A site lined with tyrosines and bordered by charged loops asks two things of a binder: nonpolar surface shaped to fit the rings, and polar groups that can replace the water around them. Here the site belongs to a CobB/CobQ-like glutamine amidotransferase domain-containing protein from Bacillota, and the binder is a nanobody. All structures are computed, and every effect on binding is a prediction from the modelled interface, not a measurement.

Target sequence: MRIEILFPEYCNLFGDLGNIMYLKACMPDAEFIETSINSEPVFATEEVNLIYMGPMSERAQEKVIAKLMPYKERIEELIQAKQVFLFTGNAMEVLFREIIDGERTIPGLNIFDFSAVRDYAHRYNGNFYGEFNERKLVGCKTQFTMAYGANEHSFFAKGIRGIGINKNTFYEGVRRKNFYGTYLVGPLLVMNPYFTQYLMYHMGIEEPKLAYAEAIKTAYRQRLTELENKKTAMEKE

Starting nanobody: QLQLVESGGGLVQAGGSMRLSCAASRNVRNAVMGWHRQAPGKQRELVAKIFDDDIKYADSVKGRFTISRDNTKNTVYLQMNSLKVEDTAVYYCAAIEFLEFEKYWGQGTQVTVSS

This is the structural model for those sequences.
Amino acid sequence: MRIEILFPEYCNLFGDLGNIMYLKACMPDAEFIETSINSEPVFATEEVNLIYMGPMSERAQEKVIAKLMPYKERIEELIQAKQVFLFTGNAMEVLFREIIDGERTIPGLNIFDFSAVRDYAHRYNGNFYGEFNERKLVGCKTQFTMAYGANEHSFFAKGIRGIGINKNTFYEGVRRKNFYGTYLVGPLLVMNPYFTQYLMYHMGIEEPKLAYAEAIKTAYRQRLTELENKKTAMEKE
Amino acid sequence: QLQLVESGGGLVQAGGSMRLSCAASRNVRNAVMGWHRQAPGKQRELVAKIFDDDIKYADSVKGRFTISRDNTKNTVYLQMNSLKVEDTAVYYCAAIEFLEFEKYWGQGTQVTVSS
């Protein structure tokens, strides 16, 4: 079991490496490989069970795009082969057609036909309550960007309360085969026991066991109750 | 709780075909569904399983058996073609649900392949 963590020296915002810390607790015998921006990614020539990238600064995104551009075809082949990817926050924007930053446009890898629009003056902070595979899913968003593209047949999660990839849709994130991209942070895996087991199963674990299972399930049920309450505010200032 | 009921077993001649069905008492969209078999004096073995679009077969049945599911009917199927005497067994439907990681079994259906 091998987990590749892309560029953790840059891709580490909002406590989102908590996803990796939780996976280490769930899979103590797994190999966690940290790939520096200055090194060739392991996925370029070797098999791994998960390719993970967390949210990063806007400046770091341009470095990461430049680093990953030579591997565009390899990433597309891996997605078609059902390689498991988890890209959280603005990490998924690296694979978009473009990122619009005021008057300039930053080309992405163009694997997904989306446009991300940066708005440094208006950070969105909010709760999310939705569904992954018809199971309730919860999370948080902290983002300066909104994404635009048709994801009604390729979303990660369908929102019930909160926003999707932008304020005009409930369809959150981008999914293609076993690629999972989402603006949800929090960290996502700790907050969502079903999705964590689902991800581990597709990584090749036949009987996924969660670390701290009772505490995690209790917290999840409490969070569901909170977000089902109409008085719970979804957007935060 | 989840109940699984198999049907479609019986007697068939070698080279023939048979279709097994497994009806679930509730939605099993998010469960790993599978077929296992147990021949007399042998251990129960996996035949096929399905979860999402991920399907696996035992080597002994690849190319001859096909697993499928109809989530609108909460039903899983096993189409068995080119049957051999060695396929004679009791066939069990199984479901594994993740959050509680509970395994559910049906009562089984006999398949007998005669030469």

Residues are numbered sequentially along each chain, not by an antibody scheme. The binder's CDR1 loop meets target Asn133, Glu134 and Tyr194, CDR2 lies over Tyr198, Tyr201 and His202, and CDR3 reaches from Pro193 to Arg221. Each variant is built on and compared with the reference, the best design so far.

The first variant changes lysine 49 to valine in CDR2, removing a salt bridge to target Glu206. It scores level with the reference and is not kept. Valine only grazes target Tyr201, while binder Asp54 gains polar contacts with target Lys82 and His202. These may offset the loss, or binder Lys56 may be partner enough for Glu206.

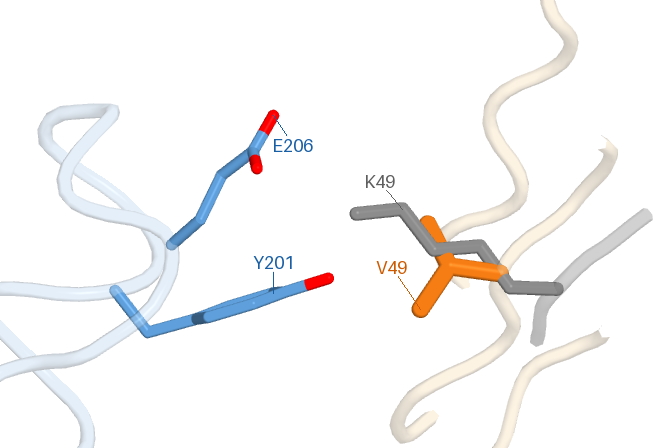
Lysine 49 (gray) to valine (orange), with target Tyr201 and Glu206 in blue. These views use one predicted model apiece and draw its polar contacts as dashes; only those that persist from model to model count as bonds in the text.

Aspartate 53 to tyrosine in CDR2 comes with lysine 103 to arginine in CDR3. The aspartate just reaches target Lys82, and the lysine pairs with target Glu207. The result is a near tie, so the reference stands. Tyrosine rests against Lys82 and hydrogen-bonds to target Asn178, and arginine preserves the salt bridge, but the added contacts bring no evident net gain.

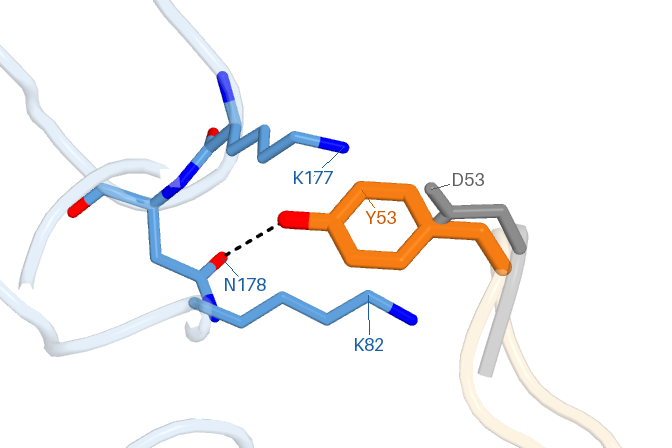
Aspartate 53 to tyrosine, beside target Lys82, Lys177 and Asn178.

The next variant combines valine 32 to leucine in CDR1 with phenylalanine 51 to leucine in CDR2. Both old residues touch target Tyr201, and the phenylalanine also meets Tyr198 and His202. The pair scores above the reference and is carried forward. Both leucines lie against Tyr201, with Leu51 also on Tyr198. Flexible aliphatic chains may fit these rings better, though the credit cannot be divided between them.

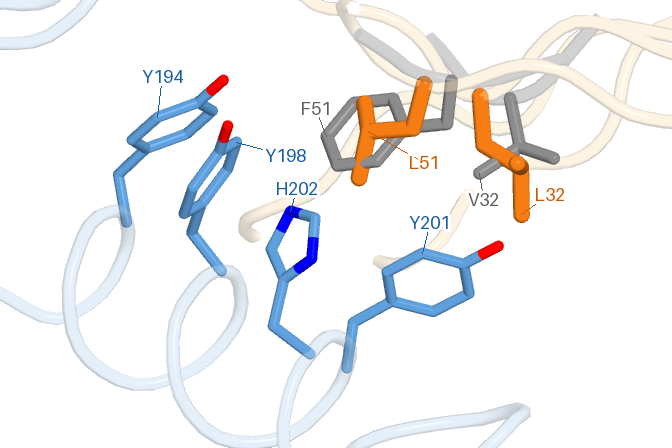
Phenylalanine 51 to leucine and valine 32 to leucine, with target Tyr198, Tyr201 and His202.

Asparagine 30 to serine in CDR1 is joined by aspartate 54 to serine in CDR2. The asparagine hydrogen-bonds to the backbone of target Asn133, and the aspartate leans on target His202. Scoring above the reference, this variant replaces it. Ser30 sits against target Arg135 and Tyr194, bonding to the latter through its backbone, while Ser54 makes only light contact. Binder Arg29 trades its salt bridge with target Glu134 for a hydrogen bond to Asn133. A smaller residue at 30 may let CDR1 settle differently, although either edit could be responsible.

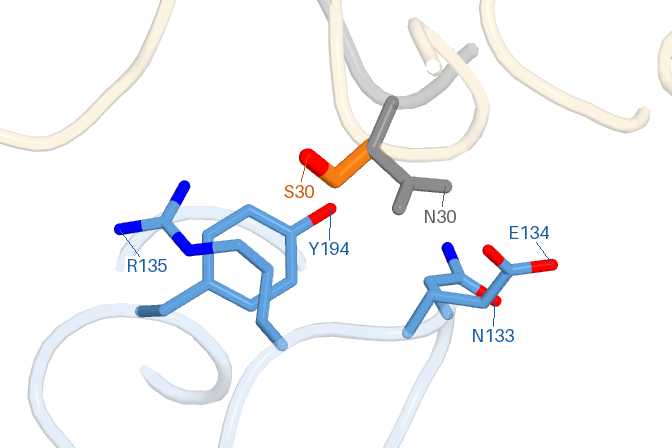
Asparagine 30 to serine, with target Asn133, Glu134, Arg135 and Tyr194.

Serine 30 to tryptophan and leucine 51 to tryptophan alter the contacts with target Arg135 and Tyr194, and with Tyr198, Tyr201 and His202, respectively. The variant scores far below the reference. Trp30 lies on target Asn133 and Glu134, which binder Arg29 gives up, and Trp51 spreads toward Tyr194 and Gln197 while leaving His202. The large rings probably disturb a better arrangement.

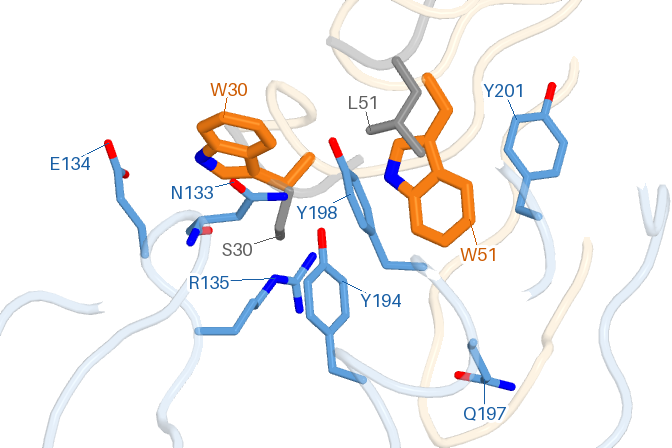
Leucine 51 and serine 30 to tryptophan, with target Asn133, Glu134, Tyr194 and Tyr198.

Leucine 32 to phenylalanine is made alone, at a residue resting on target Tyr201. It scores far below the reference. The ring still meets Tyr201, but binder Arg29 leaves target Asn133 and resumes its salt bridge with Glu134. The likely trouble is a side chain too bulky or rigid to fit without shifting CDR1.

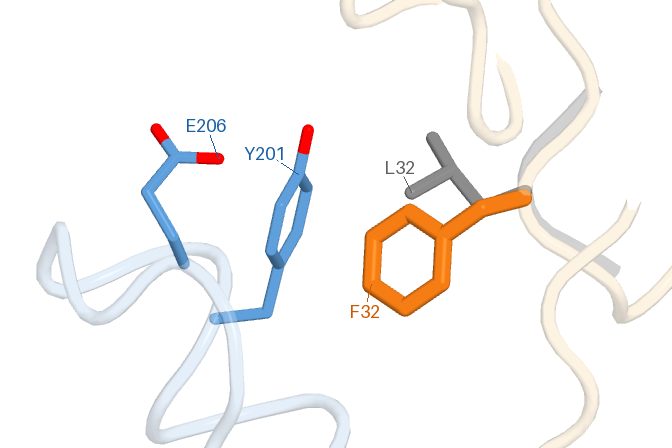
Leucine 32 to phenylalanine, near target Tyr201 and Glu206.

In CDR3, glutamate 100 to glutamine accompanies phenylalanine 101 to lysine. The glutamate pairs with target Lys217 while lying near the like-charged Glu214, and the ring touches target Gln197, Glu207 and Pro208. Together the edits score far below the reference. Gln100 only brushes target Arg135, Lys101 finds no lasting partner, and binder Leu99 loses its backbone bond to Gln197. Removing a negative charge and adding a positive one plausibly suits the neighborhood of Lys217 poorly.

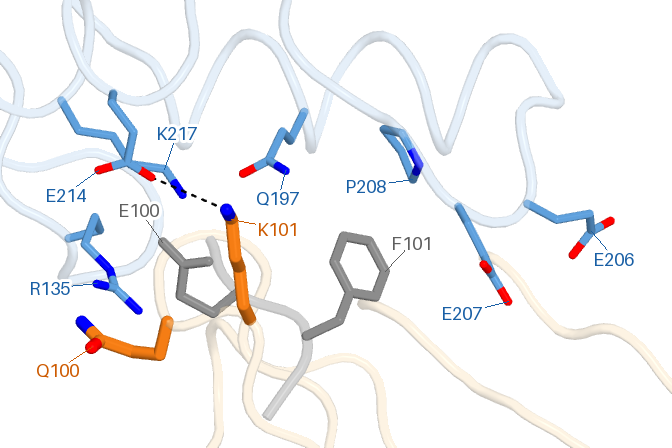
Phenylalanine 101 to lysine and glutamate 100 to glutamine, with target Gln197, Pro208, Glu214 and Lys217.

In CDR1, asparagine 27 to lysine is paired with serine 30 to aspartate. The asparagine hydrogen-bonds to target Glu134, and the serine adjoins target Arg135 and Tyr194. This variant scores far below the reference, although Lys27 forms a salt bridge with Glu134 and Asp30 with Arg135. The backbone bond to Tyr194 disappears, as does binder Arg29's hold on target Asn133. The new ion pairs may not repay those losses and the cost of shedding water.

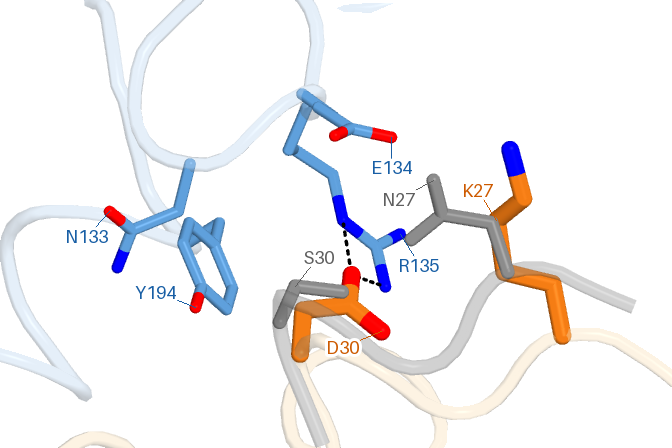
Serine 30 to aspartate and asparagine 27 to lysine, with target Glu134, Arg135 and Tyr194.

Arginine 29 to lysine comes with phenylalanine 98 to histidine. The arginine touches target Asn133 and Glu134, while the CDR3 ring sits among target Tyr194, Gln197, Tyr198 and Tyr201. The variant scores far below the reference. It cannot be placed reliably on the target, so no new contacts can be read. A smaller, polar ring may serve the tyrosine cluster badly, but the lysine could share the blame.

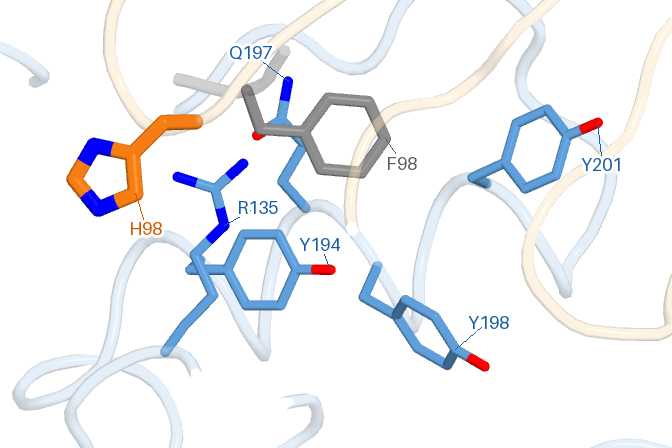
Phenylalanine 98 to histidine, with target Tyr194, Gln197, Tyr198 and Tyr201.

Serine 30 to phenylalanine and leucine 51 to phenylalanine revisit the residues facing target Arg135 and Tyr194, and Tyr198, Tyr201 and His202. They score below the reference. Phe51 keeps the leucine's neighbors without its backbone bond to His202, and Phe30 takes over target Asn133 and Glu134 from binder Arg29. As with tryptophan, a ring at 30 seems to compete with the arginine.

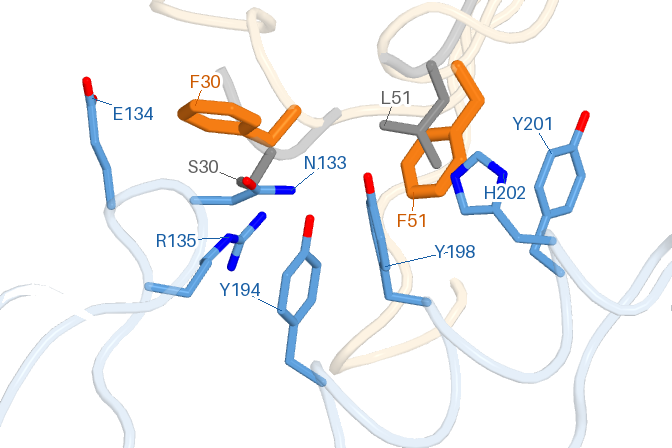
Leucine 51 and serine 30 to phenylalanine, with target Asn133, Glu134, Tyr201 and His202.

Leucine 99 to glycine and phenylalanine 101 to histidine both fall in CDR3. The leucine covers target Pro193, Tyr194, Gln197 and Lys217, and the phenylalanine meets Gln197, Glu207 and Pro208. The variant scores above the reference and takes its place. Glycine retains the backbone bond to Gln197, histidine adds a hydrogen bond to the same residue, and binder Phe98 reaches Pro208. A smaller, polar residue may suit position 101. Binder Arg29 leaves target Asn133 here too, so that contact alone does not decide the outcomes.

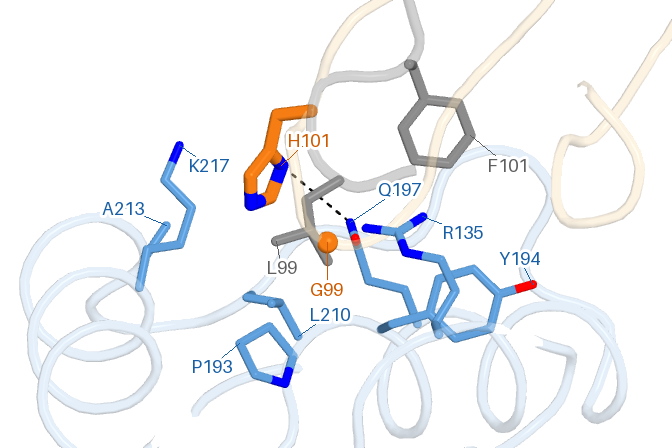
Leucine 99 to glycine and phenylalanine 101 to histidine, with target Pro193, Gln197 and Lys217.

Leucine 51 to phenylalanine is next combined with aspartate 52 to asparagine. The leucine lies on target Tyr198 and Tyr201, and the aspartate hydrogen-bonds to target Asn133 and Tyr198. The pair scores far below the reference. Phe51 adds contact with target His202, but Asn52 makes neither hydrogen bond. The carboxylate may be needed as an acceptor, though phenylalanine at 51 is also suspect.

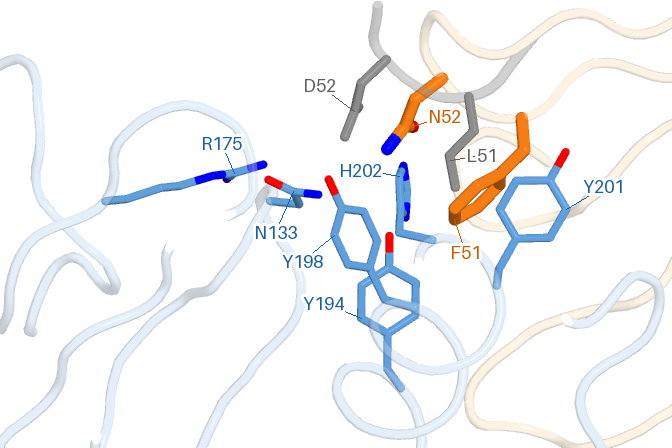
Leucine 51 to phenylalanine and aspartate 52 to asparagine, with target Asn133, Tyr198 and His202.

Asparagine 27 to glutamate replaces a hydrogen-bond partner of target Glu134, while phenylalanine 98 to isoleucine replaces the ring among the target's tyrosines. The result scores far below the reference, and the binder's placement is again uncertain. Repulsion from Glu134 and loss of aromatic packing are both plausible causes, with no dependable contacts to distinguish them.

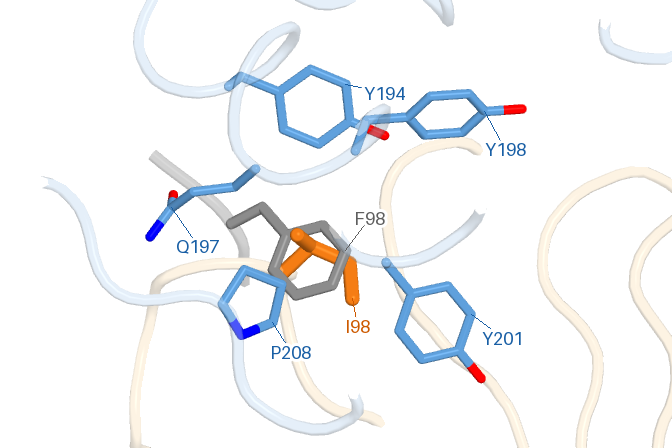
Phenylalanine 98 to isoleucine, with target Tyr194, Tyr198, Tyr201 and Pro208.

Glycine 99 to leucine restores a side chain where only the backbone bonds to target Gln197. This single edit scores above the reference and is kept. Leucine lies against target Arg135, Pro193 and Lys217, and its backbone bonds to both Gln197 and Lys217, so added burial probably helps. The design now differs from the reference before the glycine edit only by His101. That earlier gain therefore appears to belong to histidine, won despite the glycine.

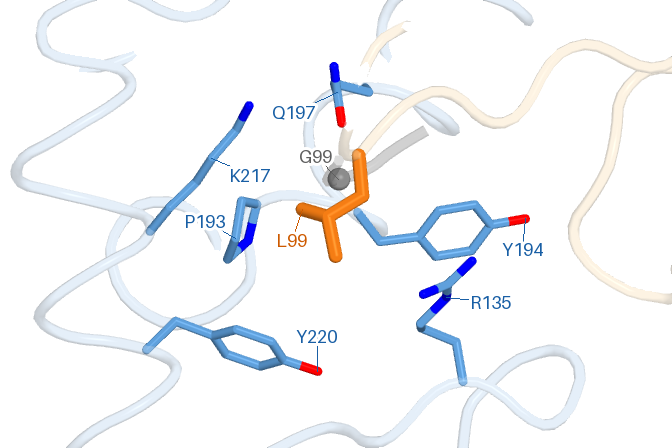
Glycine 99 to leucine, with target Arg135, Pro193, Gln197 and Lys217.

Leucine 99 to valine is paired with histidine 101 to glutamate. The leucine covers target Arg135, Pro193 and Lys217, whereas the histidine now only skims Gln197, Pro208 and Lys217. The variant scores about even with the reference, which stays. Valine preserves both backbone bonds and the packing against Pro193 and Lys217, and glutamate hardly engages the target, suggesting some latitude at both positions.

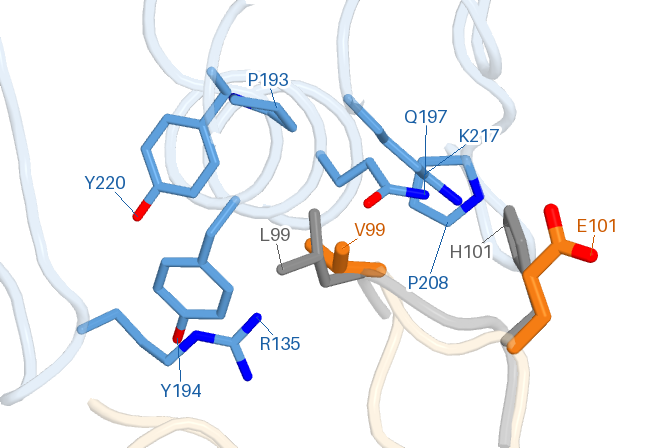
Leucine 99 to valine and histidine 101 to glutamate, with target Pro193, Gln197 and Lys217.

Asparagine 27 to arginine and serine 30 to tyrosine replace hydrogen-bond partners of target Glu134, and of Arg135 and Tyr194, respectively. They score far below the reference. Arg27 forms a salt bridge with Glu134, but Tyr30 moves onto target Asn133 and Glu134, and binder Arg29 loses both. Crowding in CDR1 is again a likely contributor.

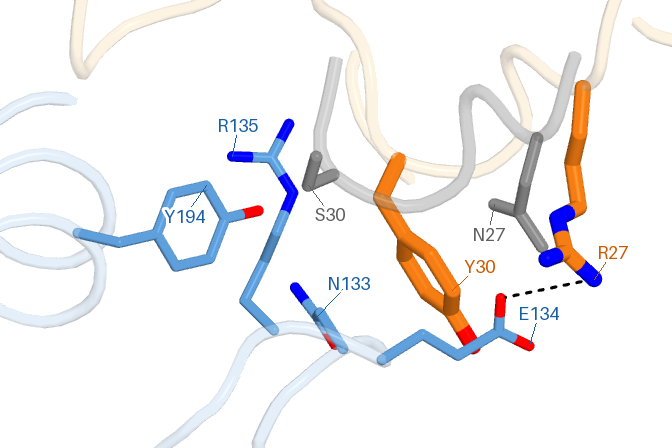
Serine 30 to tyrosine and asparagine 27 to arginine, with target Asn133, Glu134, Arg135 and Tyr194.

The best design overall is the one made by restoring Leu99. It differs from the start by Ser30, Leu32, Leu51, Ser54 and His101, scores far above it, and has a confidently predicted interface.

Final nanobody: QLQLVESGGGLVQAGGSMRLSCAASRNVRSALMGWHRQAPGKQRELVAKILDDSIKYADSVKGRFTISRDNTKNTVYLQMNSLKVEDTAVYYCAAIEFLEHEKYWGQGTQVTVSS

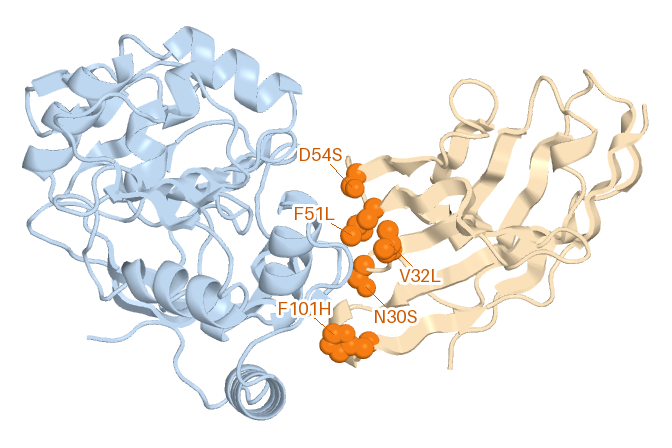
The final complex, with the target pale blue, the binder pale orange and side chains that differ from the start as orange spheres.

The predictions favor a binder that meets the target's tyrosines with an aromatic ring at 98 and moderate aliphatic chains at 32 and 51. Position 99 does best with an aliphatic side chain over target Pro193 and a backbone bonded to Gln197 and Lys217. Small serine is favored at 30, and histidine over phenylalanine at 101. Around this core, the favored design keeps acids facing the target's basic residues: binder Asp52 with Arg175, Glu97 with Arg135, and Glu100 with Arg221.

The clearest thing to avoid is phenylalanine at 32. Paired edits also argue against rings at 30 or 51, aspartate at 30, replacing Phe98 or Asp52, and shifting positions 100 and 101 toward positive charge. New salt bridges from CDR1 are no guarantee of better predicted binding, which at this site seems to depend more on side chains of the right size.